A binder at this site has to satisfy greasy and charged surfaces that lie side by side. The target, a polymerase beta nucleotidyltransferase domain-containing protein from Synechococcales, presents a leucine-rich helix (L64, L68, L69), an acidic cluster (D52, D54, D84), a strand with exposed backbone, and a loop and helix running from H93 to H99. Covering the leucines must not leave the nearby polar groups without partners.

Target sequence: MTASTEPIKTGIPGLPAEVTTQVLERIRRDPEVLRVTLYGSRALGRYRSGSDIDLCLEAPALDLGEVLLLGAELDDLLLPWRIDLQLQHLIDHPTLLKHIARAGVVLWEQPGAS

Starting binder, a 76-residue minibinder: NLLEIIEASAEAMALVEEIYVTGSEALNEEFPDGGEEDEEENLERYRRKLKDLFRQARPIYASLHPIKVRAEALAQ

Computed backbone of the complex, before any changes:
Amino acid sequence: MTASTEPIKTGIPGLPAEVTTQVLERIRRDPEVLRVTLYGSRALGRYRSGSDIDLCLEAPALDLGEVLLLGAELDDLLLPWRIDLQLQHLIDHPTLLKHIARAGVVLWEQPGAS
Amino acid sequence: NLLEIIEASAEAMALVEEIYVTGSEALNEEFPDGGEEDEEENLERYRRKLKDLFRQARPIYASLHPIKVRAEALAQ
């Protein structure tokens, strides 16, 4: 139950700081989420103003159904950007995992996760 | 019938999960982990298709879940 007090490491590029806060506050209500990593075009600096927010969760105790529901809860924030969620342990594509590891930007993590 | 609603919604949710899993497996076959020559373009196409699959599954799954939860609560 310490996840909600850990500061956000960095903001999502190209978005107002409050948007990063809204998204991460919703995600980190779930104590099973250990780390949130931004990847894709925003992490690479190749984004446009309307680009999606692509997030990878390190949350080994969550299953597919739970991440589908979490994604829908983020949709309920009614933000003008689409938010994509992936569970790291369900990704079965080494090149994508390598991209996230090398180019991903950790937005938030539990104390002691790093 | 509350029990029938619980069972039907649970089965539909499980089917949505299975469709996602099957689709993601098909994407892995379509975009096998390749060499360095085409990794960026293949990765971008793979990411977009995987994202689309998840995005299609998400609202369907989320529409069924509250139906199931409410039916379970009413059956108490």

The binder makes most of its contacts through helix 2, with help from helix 1 and the loop between them. All structures here are computed, and each reported effect rests on a model's assessment of the interface, not on a measurement. Each variant is built on and compared with the reference, the best design up to that point.

## Variant 1: D33P+N42A

The D33P+N42A variant's predicted affinity for the target is maintained. In the binder's loop, D33 packs against target P94 and T95 and hydrogen bonds to the T95 side chain and backbone. Proline cannot keep those bonds and rests on target H93 and P94 instead, which may compensate. Binder position 42, in helix 2, makes no lasting contact either way. The starting design remains the reference.

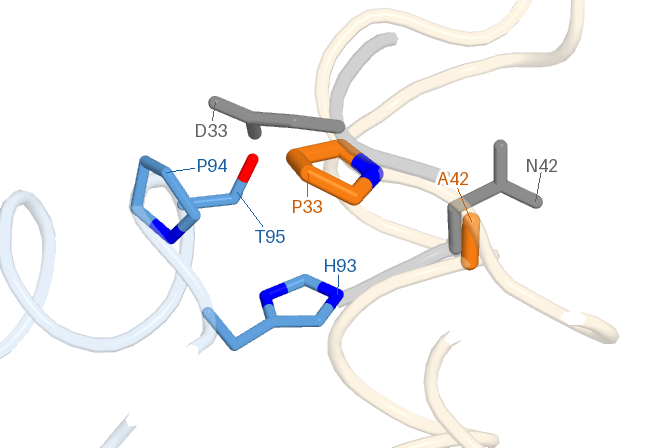
D33P+N42A near target H93, P94 and T95, with old side chains gray, new ones orange and target residues blue. Throughout, dashed lines are the polar contacts of just the one model drawn; the discussion ignores those that don't recur across predictions.

## Variant 2: Y46Q

For Y46Q, the computed verdict is strongly destabilizing for binding. The binder's Y46, in helix 2, lies against target H93 and L96, whereas glutamine finds no steady partner. The binder shifts, and although helix 1 picks up contacts, the loop loses its hydrogen bond to target H93 and its packing on P94. The broad aromatic ring seems to seat this end of the interface in a way a flexible amide cannot. Y46 stays.

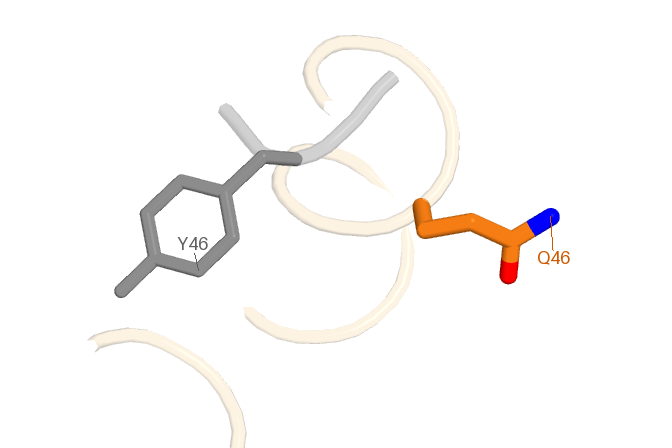
Y46Q, with the old binder laid onto the new pose and no target residue near enough to draw.

## Variant 3: S24Q

S24Q probably leaves the binder holding the target more tightly. Serine at this helix 1 position makes no regular contact, while glutamine hydrogen bonds to the backbone of target L90. The longer side chain plausibly spans a gap that serine cannot. This variant becomes the reference.

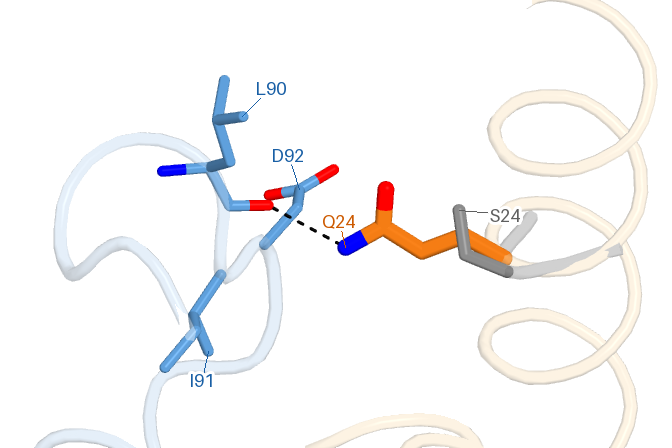
S24Q beside target L90, I91 and D92.

## Variant 4: Y20W+F54Y

Predicted affinity increases with Y20W+F54Y. In binder helix 1, W20 gives up tyrosine's hydrogen bond to target Q86 but extends the packing from L64 to L90. In helix 2, F54 lies on target V67, L68 and L85, whereas Y54 lies on L64 and Q86 and hydrogen bonds to the L87 backbone.

A larger nonpolar face and a hydroxyl that satisfies backbone could each help, and this variant cannot separate them. The pair joins S24Q in the reference.

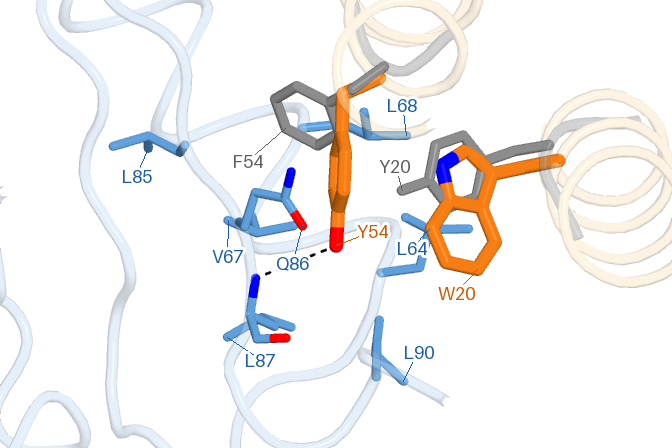
Y20W+F54Y among target L64, V67, L68, L85, Q86, L87 and L90.

## Variant 5: P32A

P32A is modelled as neutral for binding. Neither side chain at this binder loop position engages the target. The neighboring D33 loses its hydrogen bonds to target T95 and its packing on H93, perhaps because the loop loosens, while binder E40 gains a salt bridge to target R46. The T95 bonds thus appear dispensable here. The edit is not kept.

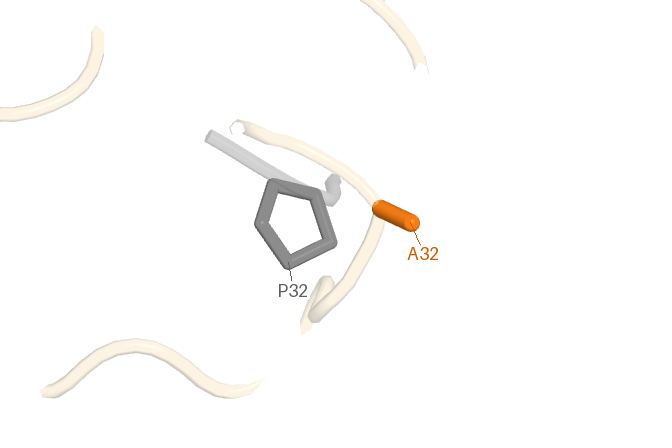
P32A, with no target residue close enough to show.

## Variant 6: E17L+N28D

With E17L+N28D, the binder is expected to bind just as tightly. Both edits lie in helix 1. Leucine packs on target L64, as glutamate already does, so the greasier side chain finds no new partner. D28 replaces asparagine's hydrogen bond to target D92 with a like-charge approach, which is unfavorable in principle but tolerated in this pairing. The reference is unchanged.

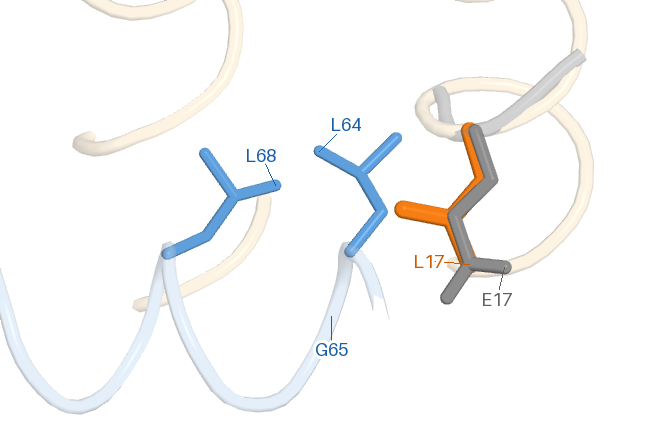
E17L next to target L64, G65 and L68.

## Variant 7: W20Y+R47M

The W20Y+R47M variant keeps the reference's predicted affinity. Restoring tyrosine at binder position 20 trades packing on target L90 for the earlier hydrogen bond to Q86. In helix 2, R47 now only packs on target L96, without the salt bridge to D54 seen in the starting design, and methionine covers both L96 and Y39.

Since tryptophan can go without an evident cost, F54Y may explain the gain in variant 4, although M47 could be masking a loss. Neither edit is adopted.

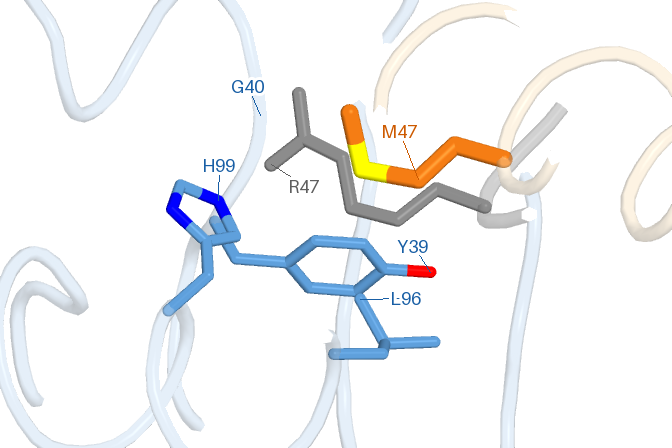
R47M near target Y39, G40, L96 and H99.

## Variant 8: N28D+R47M

The computed effect of N28D+R47M on binding is neutral. Binder D28 again puts a negative charge near target D92 in place of a hydrogen bond, and M47 again adds packing on target Y39. Aspartate has now been tolerated with different partner edits, which suggests that the N28 bond contributes little. The reference stands.

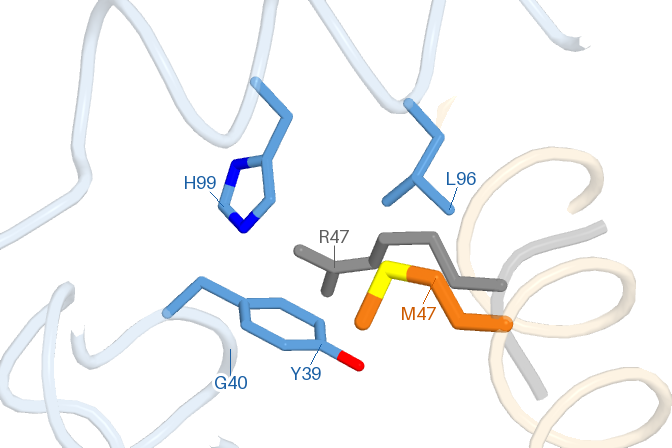
R47M with target Y39, G40, L96 and H99 around it.

## Variant 9: D33L+K51H

D33L+K51H probably weakens the binder's hold on the target. Leucine in the binder's loop retains only the packing on target P94, losing H93 and T95. In helix 2, K51 forms salt bridges with target D52 and D54, whereas the shorter, mostly neutral histidine merely packs on D84. Binder R55 also loses its bridge to target D52, and binder Y54 its bond to the L87 backbone.

Leaving the acidic cluster poorly compensated is a plausible cause, but the loop edit may share responsibility. Both edits are dropped.

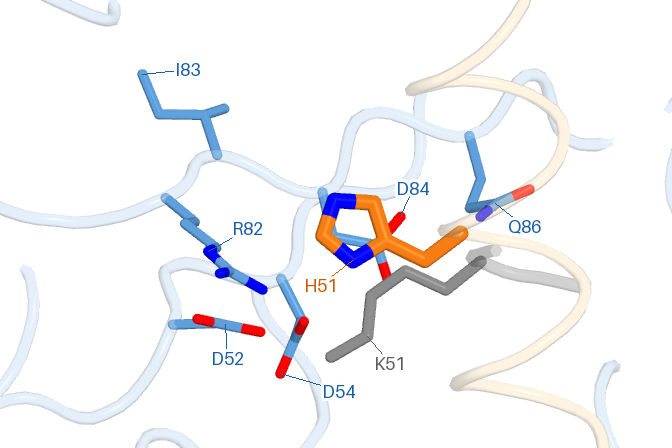
K51H facing target D52, D54, R82, I83, D84 and Q86.

## Variant 10: E17K

Predicted affinity holds steady with E17K. Lysine in binder helix 1 packs on target L64 just as glutamate and leucine do. Indifference to a charge reversal suggests that this contact uses mainly the side chain's hydrocarbon stem. The reference keeps E17.

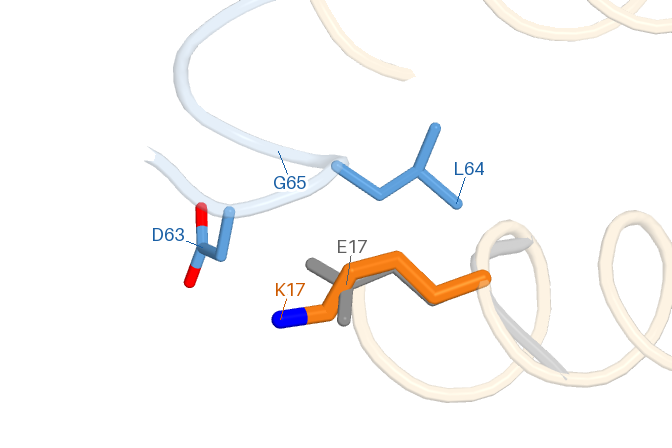
E17K beside target D63, L64 and G65.

## Variant 11: L3R

L3R registers as neutral for binding in the model. The position is near the start of binder helix 1, and neither leucine nor arginine makes a stable target contact, so the new charge has no evident partner. The edit is not carried forward.

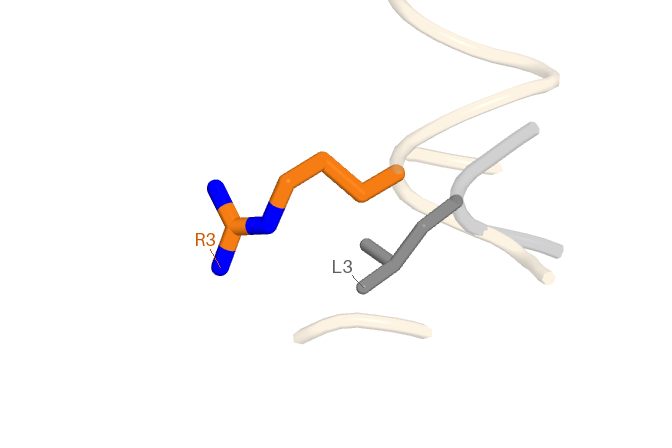
L3R, too far from the target for any of its residues to be drawn.

## Variant 12: F31Y

F31Y likely leaves the binder attached just as tightly. Either ring in the binder's loop only grazes target H93. Unlike the hydroxyl added at binder position 54, this one finds no hydrogen bond across the interface. F31 is retained.

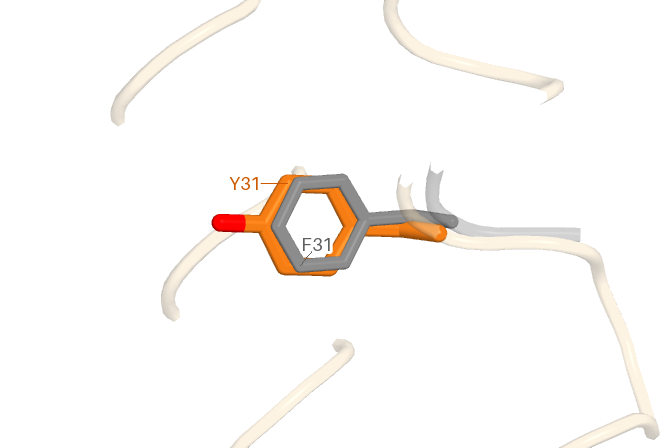
F31Y, with no target residue within drawing range.

## Variant 13: E17L+R47M

The E17L+R47M variant's computed affinity is essentially unchanged. Binder L17 keeps the contact with target L64, and M47 lies on target Y39 and L96. Elsewhere, binder N28 loses its bond to target D92 and binder E40 pairs with target R46. Making both edited positions nonpolar brings no net benefit, and the reference stays.

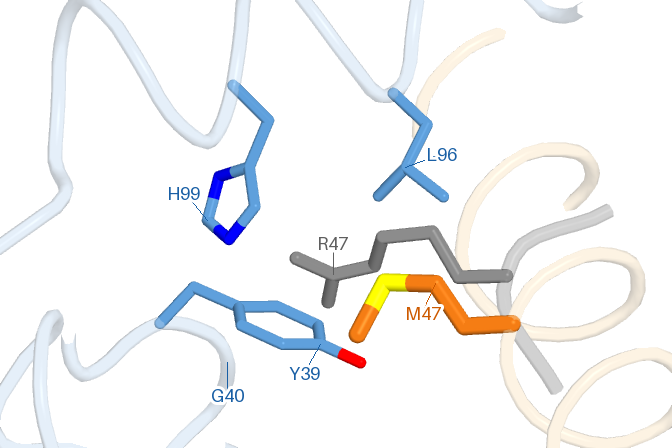
R47M against target Y39 and L96, with G40 and H99 nearby.

## Variant 14: R47M

On its own, R47M is predicted to be neutral for binding. The binder's methionine once more adds target Y39 to the contact with L96, so arginine's charge appears unnecessary in this reference. The result also makes it less likely that M47 hides a loss in variant 7, pointing further to Y54 as the useful half of variant 4. R47 remains.

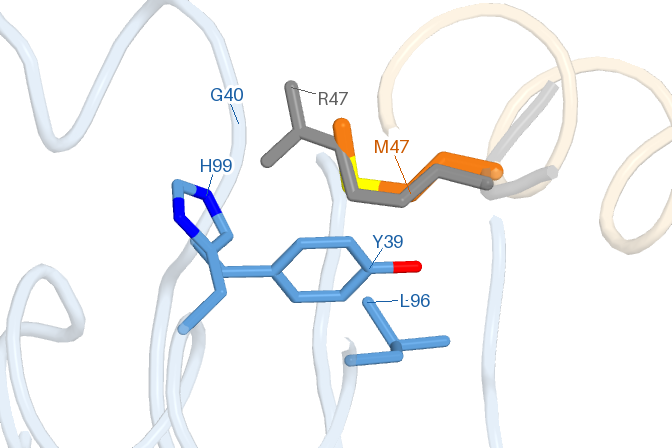
R47M as a single edit, near target Y39, G40, L96 and H99.

## Variant 15: E7R+I19A

After E7R+I19A, the binder probably binds about as tightly as before. Both positions are in binder helix 1 and have no persistent target contact before or after, which may be why a charge reversal and a smaller side chain pass unnoticed. Neither is taken up.

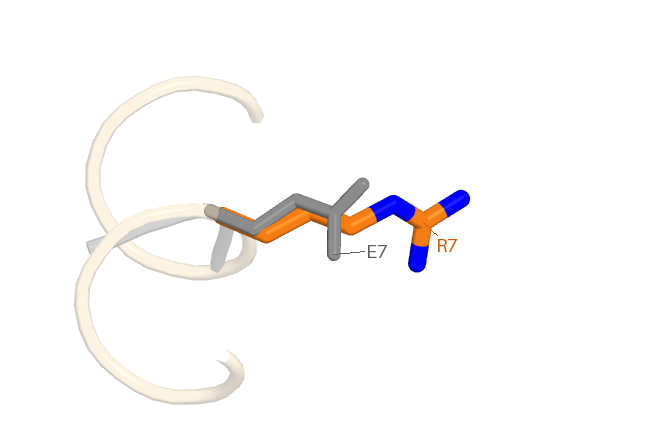
E7R, with no target residue near enough to appear.

## Variant 16: E17L+D33P

Predicted affinity falls sharply with E17L+D33P. Binder L17 still packs on target L64. P33 in the binder's loop keeps only target P94, losing the packing on H93 and T95 and the hydrogen bonds to T95.

E17L is tolerated in variants 6 and 13, so suspicion falls on proline, though it is not tested alone. Yet D33P is tolerated in variant 1, where it touches target H93, and variant 5 loses the T95 bonds without a penalty. The rigid residue may fit the updated interface less well, but the contacts do not explain the size of the drop. The reference is kept.

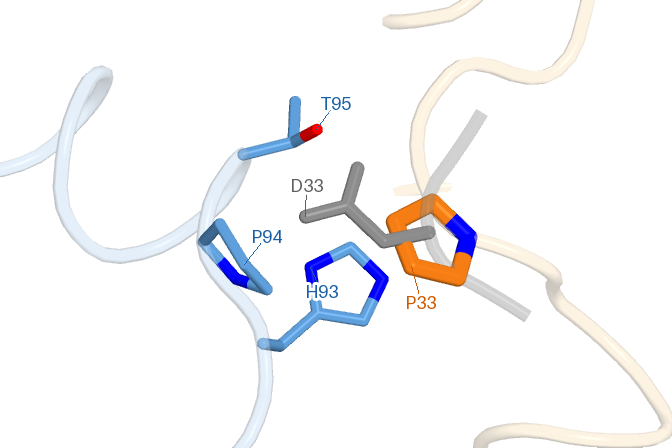
D33P beside target H93, P94 and T95.

## What the target wants

The best design overall is variant 4, which carries Y20W+S24Q+F54Y. It is predicted to bind better than the starting design, with a confidently modelled interface.

Final sequence: NLLEIIEASAEAMALVEEIWVTGQEALNEEFPDGGEEDEEENLERYRRKLKDLYRQARPIYASLHPIKVRAEALAQ

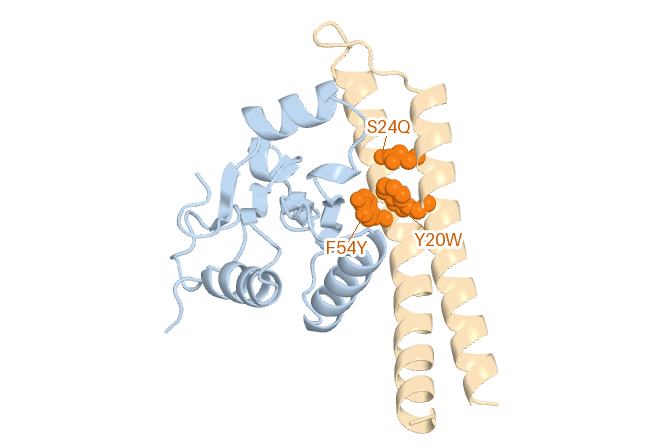
The final complex, with the target pale blue, the binder pale orange and side chains that differ from the start as orange spheres.

The predictions favor a binder whose helix 2 matches each patch in turn. Binder position 46 needs a broad side chain such as tyrosine against target H93 and L96. Positive side chains at binder 51 and 55 suit the acidic cluster. Binder L43, R58, Y61 and H65 are never varied, but they supply packing on the target's helices, and R58 adds a salt bridge to target D75.

The predicted gains coincide with polar groups reaching target backbone: glutamine at binder 24 toward L90, although that bond does not persist in the final model, and probably tyrosine at binder 54 toward L87. Binder position 20 accepts tyrosine or tryptophan over target L64, while 17, 28 and 47 tolerate the substitutions tried without improving.

The models argue most directly against replacing the binder's Y46 ring with glutamine. They also advise caution in removing the charge of binder K51 or putting proline or leucine at binder 33, though that evidence comes from paired edits. Extra hydrophobicity at binder 17 or 47, and the edits tried away from the interface, bring no predicted gain.